# A nanobody against an archaeal Lrp/AsnC regulator

The target is an archaeal transcriptional regulator of the Lrp/AsnC family. The site is a patch of helices and neighbouring loops, where nonpolar side chains lie among acidic and basic ones.

Target sequence: MVDKKSAEIDRSDIEEAMKSYYQDEPVKALIGLKVDTKYTDEIAKAVSLYENIVDVYLVTGDMDLLLKGYFENFKVLKDFLVKEVPKITGVKETKTMQVVTTFKEDGKVIDI

Starting nanobody: EVQLVESGGGLVQAGGSLRLSCVASGIDIDDLPMAWYRQPPGNERDWVATIRLDNALYADSVKGRFTVSRDNAKNTLYLQMNSLEPEDTATYYCWDYKNGIWGQGTLVTVSS

Numbering runs sequentially along each chain and follows no antibody scheme. Every structure and outcome here is computed, with no affinity measurement behind it.

At the outset, the binder's CDR1 reaches the target's A46 and K87, and its CDR2 gathers around L49 and Y50. CDR3 lies against the target's Y39, E42 and A46 and forms backbone hydrogen bonds with K87 and T89. All edits are to the binder, and each mutant is compared with the incumbent, the best design so far.

## 1. D31Y + L57K

Frankly, the D31Y + L57K mutant looks like a long step backward in predicted binding. In the incumbent, D31 of CDR1 forms a salt bridge with the target's K87, and L57 of CDR2 rests on the target's L49. The mutant has no reliable pose. One edit removes a complementary charge and the other brings a charge to a nonpolar contact, so either could be responsible. Neither is kept.

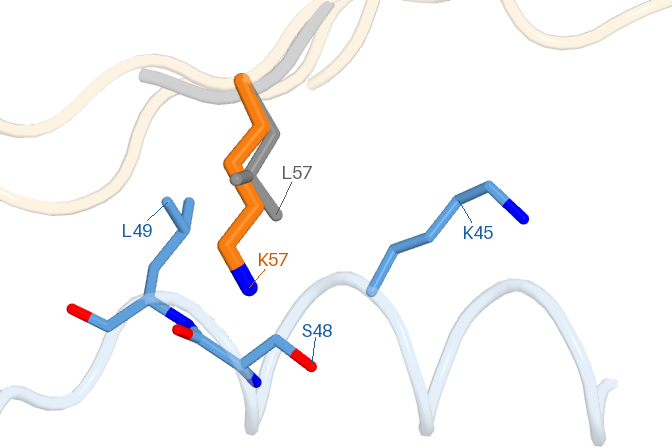
L57K laid onto the incumbent's pose near the target's K45, S48 and L49, with the old side chain gray, the new one orange and target residues blue. Here and below, any dashes link polar atoms that lie close in one sampled model; the text goes by what most predictions agree on, which may be fewer bonds.

## 2. N55R + G100A

By the model's reckoning, the N55R + G100A mutant is a stronger binder than the incumbent. In CDR2, N55 hydrogen-bonds to the backbone of the target's L49, whereas R55 lies against E51. In CDR3, G100 only grazes the target's Y39 and T89, while alanine's methyl group packs against both. The backbones of binder Y97 and K98 also gain hydrogen bonds to T89. This comparison cannot divide the credit, and both edits are carried forward.

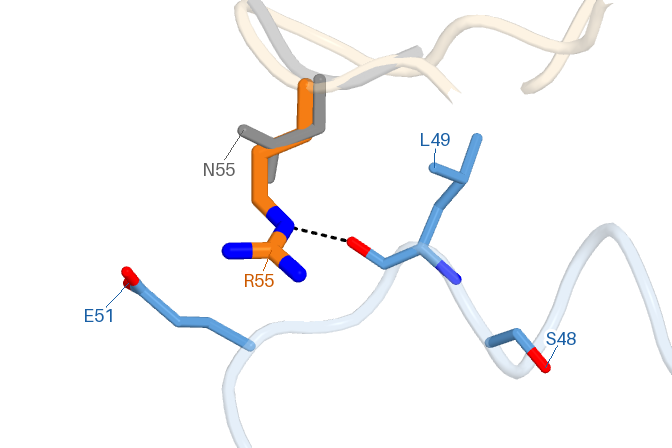
N55R beside the target's S48, L49 and E51.

## 3. R52L + L57W

Carrying R52L + L57W, the binder is predicted to be far weaker than the incumbent. R52 of CDR2 packs against the target's L49 and Y50, hydrogen-bonds to Y50 and forms a salt bridge with E84. Leucine can supply neither polar interaction. Tryptophan, meanwhile, may be too large for the place where L57 meets the target's K45 and L49. No dependable pose emerges to distinguish these explanations, and both edits are dropped.

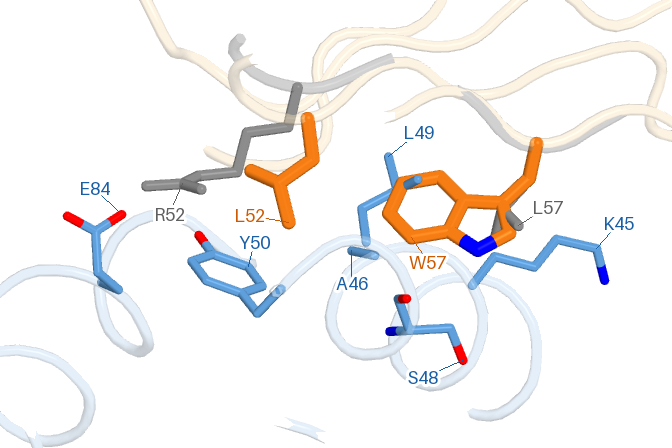
R52L and L57W laid onto the incumbent's pose, with the target's K45, L49, Y50 and E84.

## 4. L57E

Adding L57E to the binder is expected to make binding much weaker. Glutamate might in principle pair with the target's K45, but the model cannot place this mutant with confidence. The likely inference is that L57 serves as a nonpolar partner for the target's L49 and the hydrocarbon stem of K45, a role that a carboxylate fills poorly. Leucine stays.

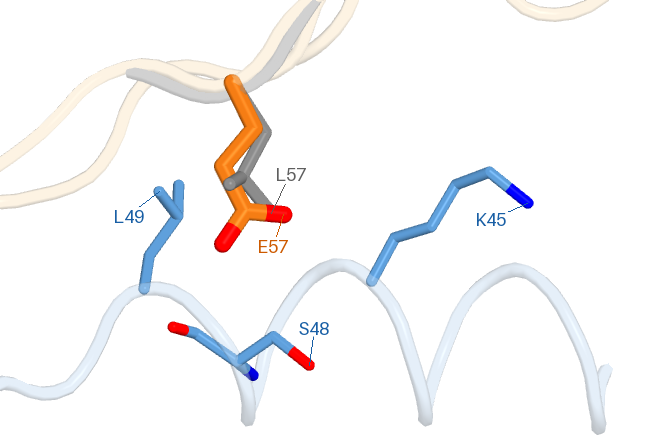
L57E laid onto the incumbent's pose beside the target's K45, S48 and L49.

## 5. R55N

Against the target, the R55N mutant is predicted to perform on par with the incumbent. Where R55 packs on the target's E51, the restored asparagine both packs on and hydrogen-bonds to it, and regains the bond to the L49 backbone. Either polar side chain seems to serve, which points to G100A as the main source of the gain in mutant 2. The incumbent keeps R55.

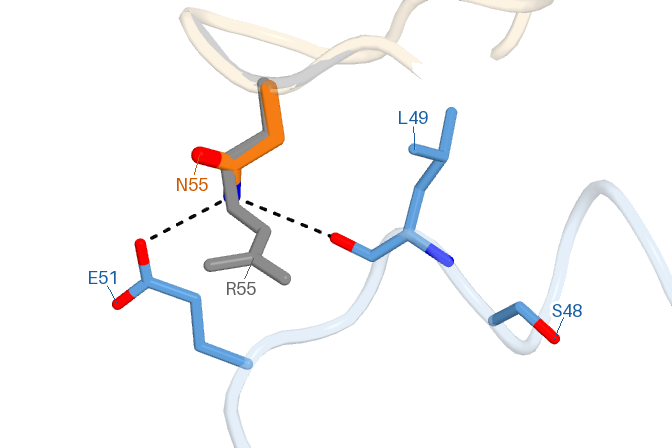
R55N beside the target's S48, L49 and E51.

## 6. D31Y

Binding is modelled for D31Y alone, and the edit hurts it badly. The incumbent's salt bridge from D31 to the target's K87 cannot form with tyrosine, and no convincing pose is found. This edit could therefore account for the result of mutant 1 by itself, although lost charge and added bulk remain confounded. D31 is retained.

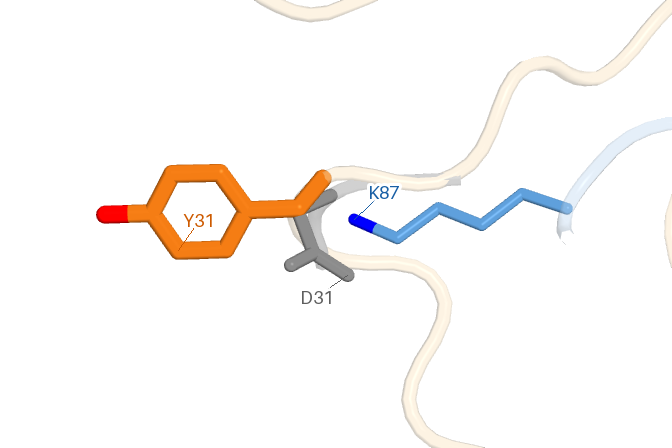
D31Y beside the target's K87.

## 7. N99T + A100G

The N99T + A100G mutant looks like a step backward in the predictions. In CDR3, N99 only brushes the target's T89, and T99 has no lasting contact. G100 gives up alanine's packing on the target's Y39 and T89, leaving just a light touch on T89.

Elsewhere, the binder's framework Y37 gains a hydrogen bond to the target's E42 and binder W95 packs on T89, while the Y97 and K98 backbones lose hydrogen bonds to T89. The missing methyl group is a plausible cause of the decline, but it is not isolated here. The pair is discarded.

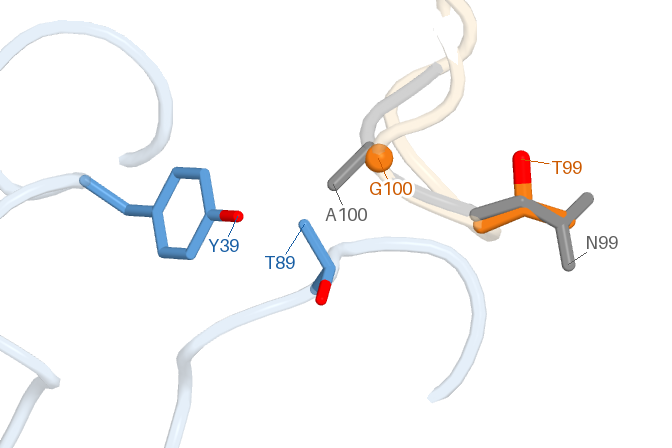
N99T and A100G beside the target's Y39 and T89.

## 8. T50L + L57Y

By the model's reckoning, the T50L + L57Y mutant is a much weaker binder than the incumbent. The binder's T50 and L57, both in CDR2, pack on the target's L49, and L57 also reaches K45. Enlarging both may crowd L49, but without a trustworthy pose this remains conjecture. The incumbent stands.

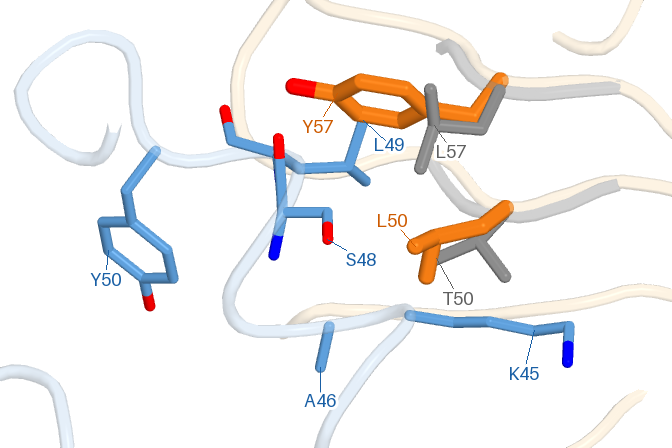
T50L and L57Y laid onto the incumbent's pose, with the target's K45, A46, L49 and Y50.

## 9. N99T

Carrying N99T alone, the binder is predicted to be stronger than the incumbent. Threonine gives up asparagine's faint contact with the target's T89 and makes no steady one of its own. The surrounding shifts repeat those of mutant 7: binder Y37 bonds to the target's E42, W95 packs on T89, and Y97 and K98 lose backbone bonds to T89.

The benefit thus seems indirect, perhaps because a β-branched residue alters how CDR3 sits. This mutant differs from mutant 7 only in keeping A100, which assigns that earlier loss to A100G. N99T is carried forward.

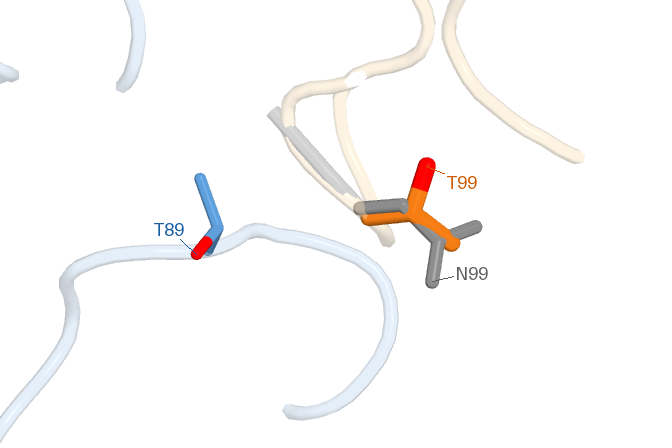
N99T beside the target's T89.

## 10. P33I

Adding P33I to the binder is expected to make binding tighter. In CDR1, P33 contacts only the target's A46, whereas isoleucine reaches Y50 and I88 as well, apparently filling a nonpolar recess more completely.

Binder Y97 also gains a hydrogen bond to the backbone of the target's E42, and binder D31 is no longer close to the like-charged E84. Packing is lost between binder L32 and the target's K87, and between binder A100 and the target's Y39. P33I joins the incumbent.

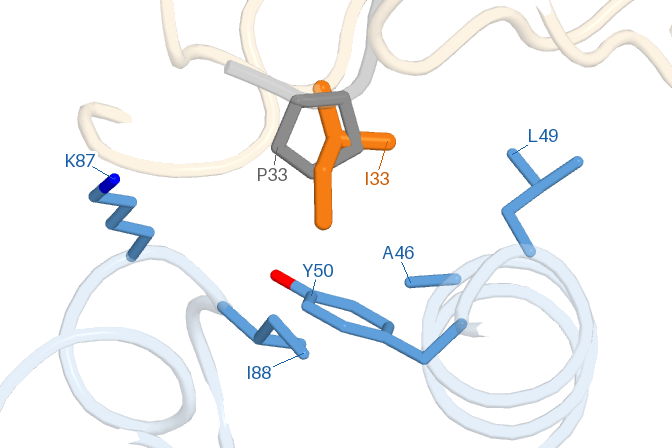
P33I among the target's A46, Y50 and I88.

## 11. L57Y

Against the target, the L57Y mutant is predicted to perform far worse than the incumbent. Replacing the leucine that packs on the target's K45 and L49 again leaves no credible pose, this time without T50L. Since glutamate also fares badly here, the position seems to need both nonpolar character and a compact shape. L57 remains.

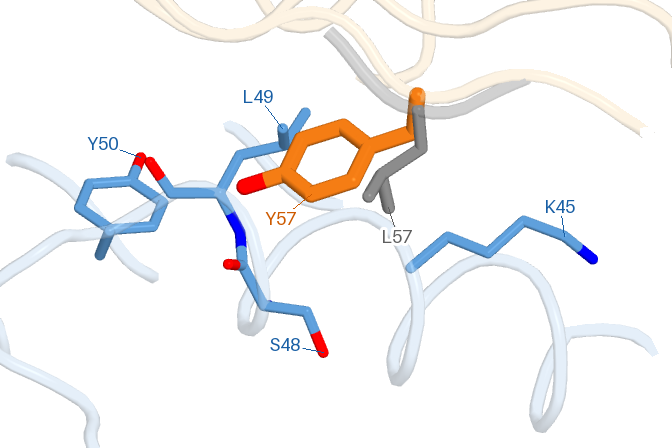
L57Y laid onto the incumbent's pose near the target's K45, L49 and Y50.

## 12. Y97L

Binding is computed for Y97L, and the edit hurts it. Y97 of CDR3 packs on the target's E42 and A46 and hydrogen-bonds to the E42 backbone. Leucine loses these contacts and settles on the target's I88, while its main chain keeps the incumbent's bonds to T89. Binder A100 regains contact with the target's Y39. These gains appear not to compensate for the missing ring and hydroxyl group, and tyrosine is kept.

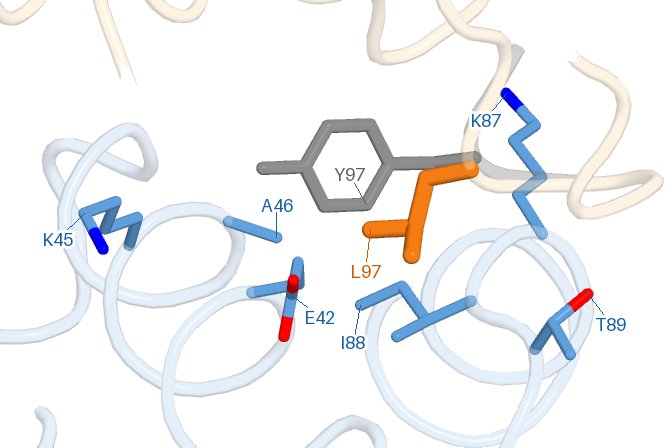
Y97L with the target's E42, A46, I88 and T89.

## 13. I33R

The I33R mutant looks like a major setback in predicted binding. I33 sits among the target's A46, Y50 and I88, and with arginine the model settles on no reliable pose. A long, charged side chain probably suits this nonpolar recess poorly, even with the target's acidic E84 nearby. Isoleucine stays.

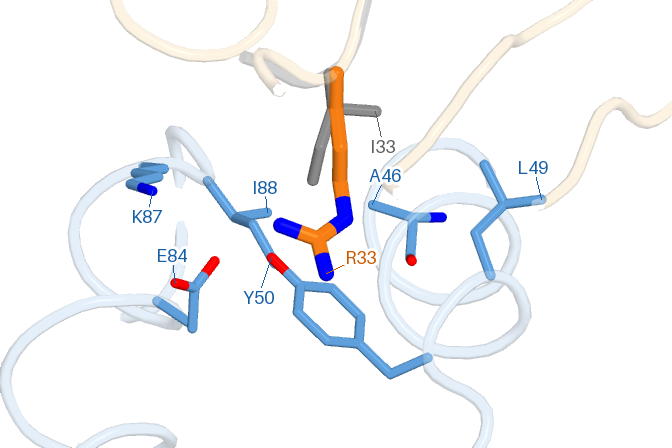
I33R laid onto the incumbent's pose, with the target's A46, Y50, E84 and I88.

## 14. L57K + Y97M

By the model's reckoning, the L57K + Y97M mutant is a far weaker binder than the incumbent. Lysine brings a positive charge to where L57 packs on the target's L49 and positively charged K45. Methionine cannot reproduce the hydrogen bond from Y97's hydroxyl to the target's E42 backbone. The pose is too uncertain to show which matters more, and neither edit is adopted.

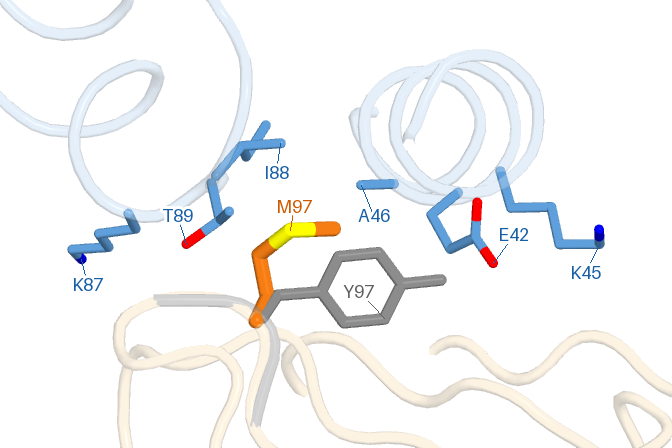
Y97M laid onto the incumbent's pose, with the target's E42, A46, I88 and T89.

## 15. D31G

Carrying D31G, the binder is predicted to be about as strong as the incumbent. In the present incumbent, D31 hydrogen-bonds to the target's K87 through its backbone, and glycine does the same. Binder L32 also regains its packing on K87. The carboxylate thus appears dispensable, which suggests that tyrosine's bulk was the trouble with D31Y, though that edit was made in earlier designs. D31 stays.

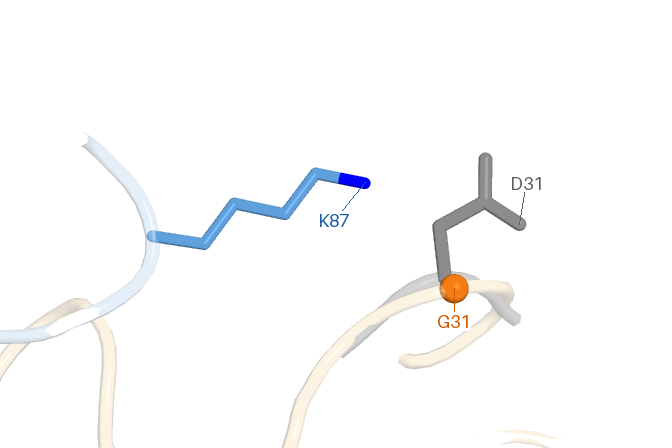
D31G beside the target's K87.

## 16. I33F

Adding I33F to the binder is expected to make binding much weaker. Phenylalanine packs on the target's A46, Y50 and I88 just as isoleucine does, and binder D31 again comes close to the like-charged E84. The contacts hardly explain so large a loss, although the rigid ring may fit the recess less well. The edit is not kept.

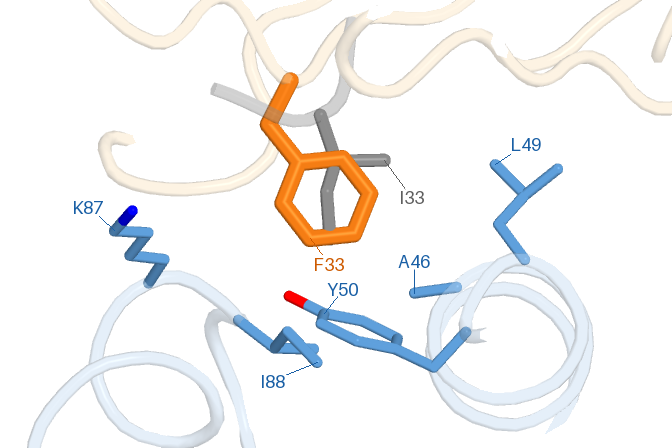
I33F among the target's A46, Y50 and I88.

## The resulting design

The best design is mutant 10, which carries P33I + N55R + N99T + G100A. It is predicted to bind far better than the starting nanobody, and its interface is modelled with confidence.

Final sequence: EVQLVESGGGLVQAGGSLRLSCVASGIDIDDLIMAWYRQPPGNERDWVATIRLDRALYADSVKGRFTVSRDNAKNTLYLQMNSLEPEDTATYYCWDYKTAIWGQGTLVTVSS

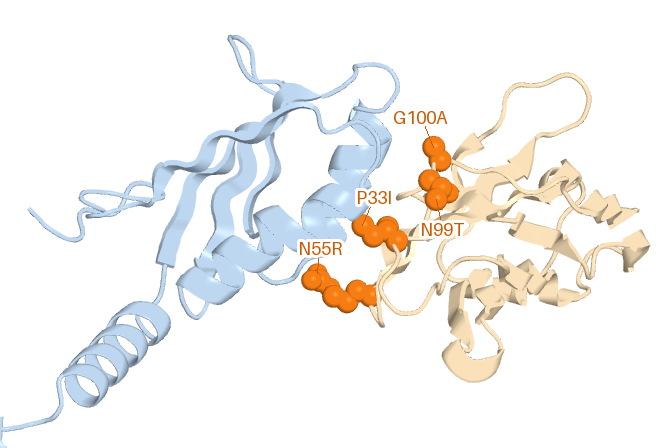
The whole final complex, with the target pale blue, the binder pale orange and the side chains that differ from the start as orange spheres.

## What this target wants from a binder

The predictions favor closely fitted aliphatic side chains: isoleucine at binder position 33 against the target's A46, Y50 and I88, leucine at 57 against K45 and L49, and alanine over glycine at 100 beside T89. They prefer tyrosine at 97, whose ring and hydroxyl engage the target's E42, and threonine at 99, apparently for an indirect effect on CDR3.

Other modelled contacts are not tested singly. Binder R52 links the target's Y50 and E84, T50 touches L49, and W47 rests on K45. Binder Y37 and W95 meet the target's E42, and the backbone of K98 bonds to K87 and T89.

Position 55 accepts arginine or asparagine, and position 31 aspartate or glycine. The predictions disfavor tyrosine at 31, and both charged and aromatic replacements at 33 and 57, where nonpolar character seems to help only when the shape also fits.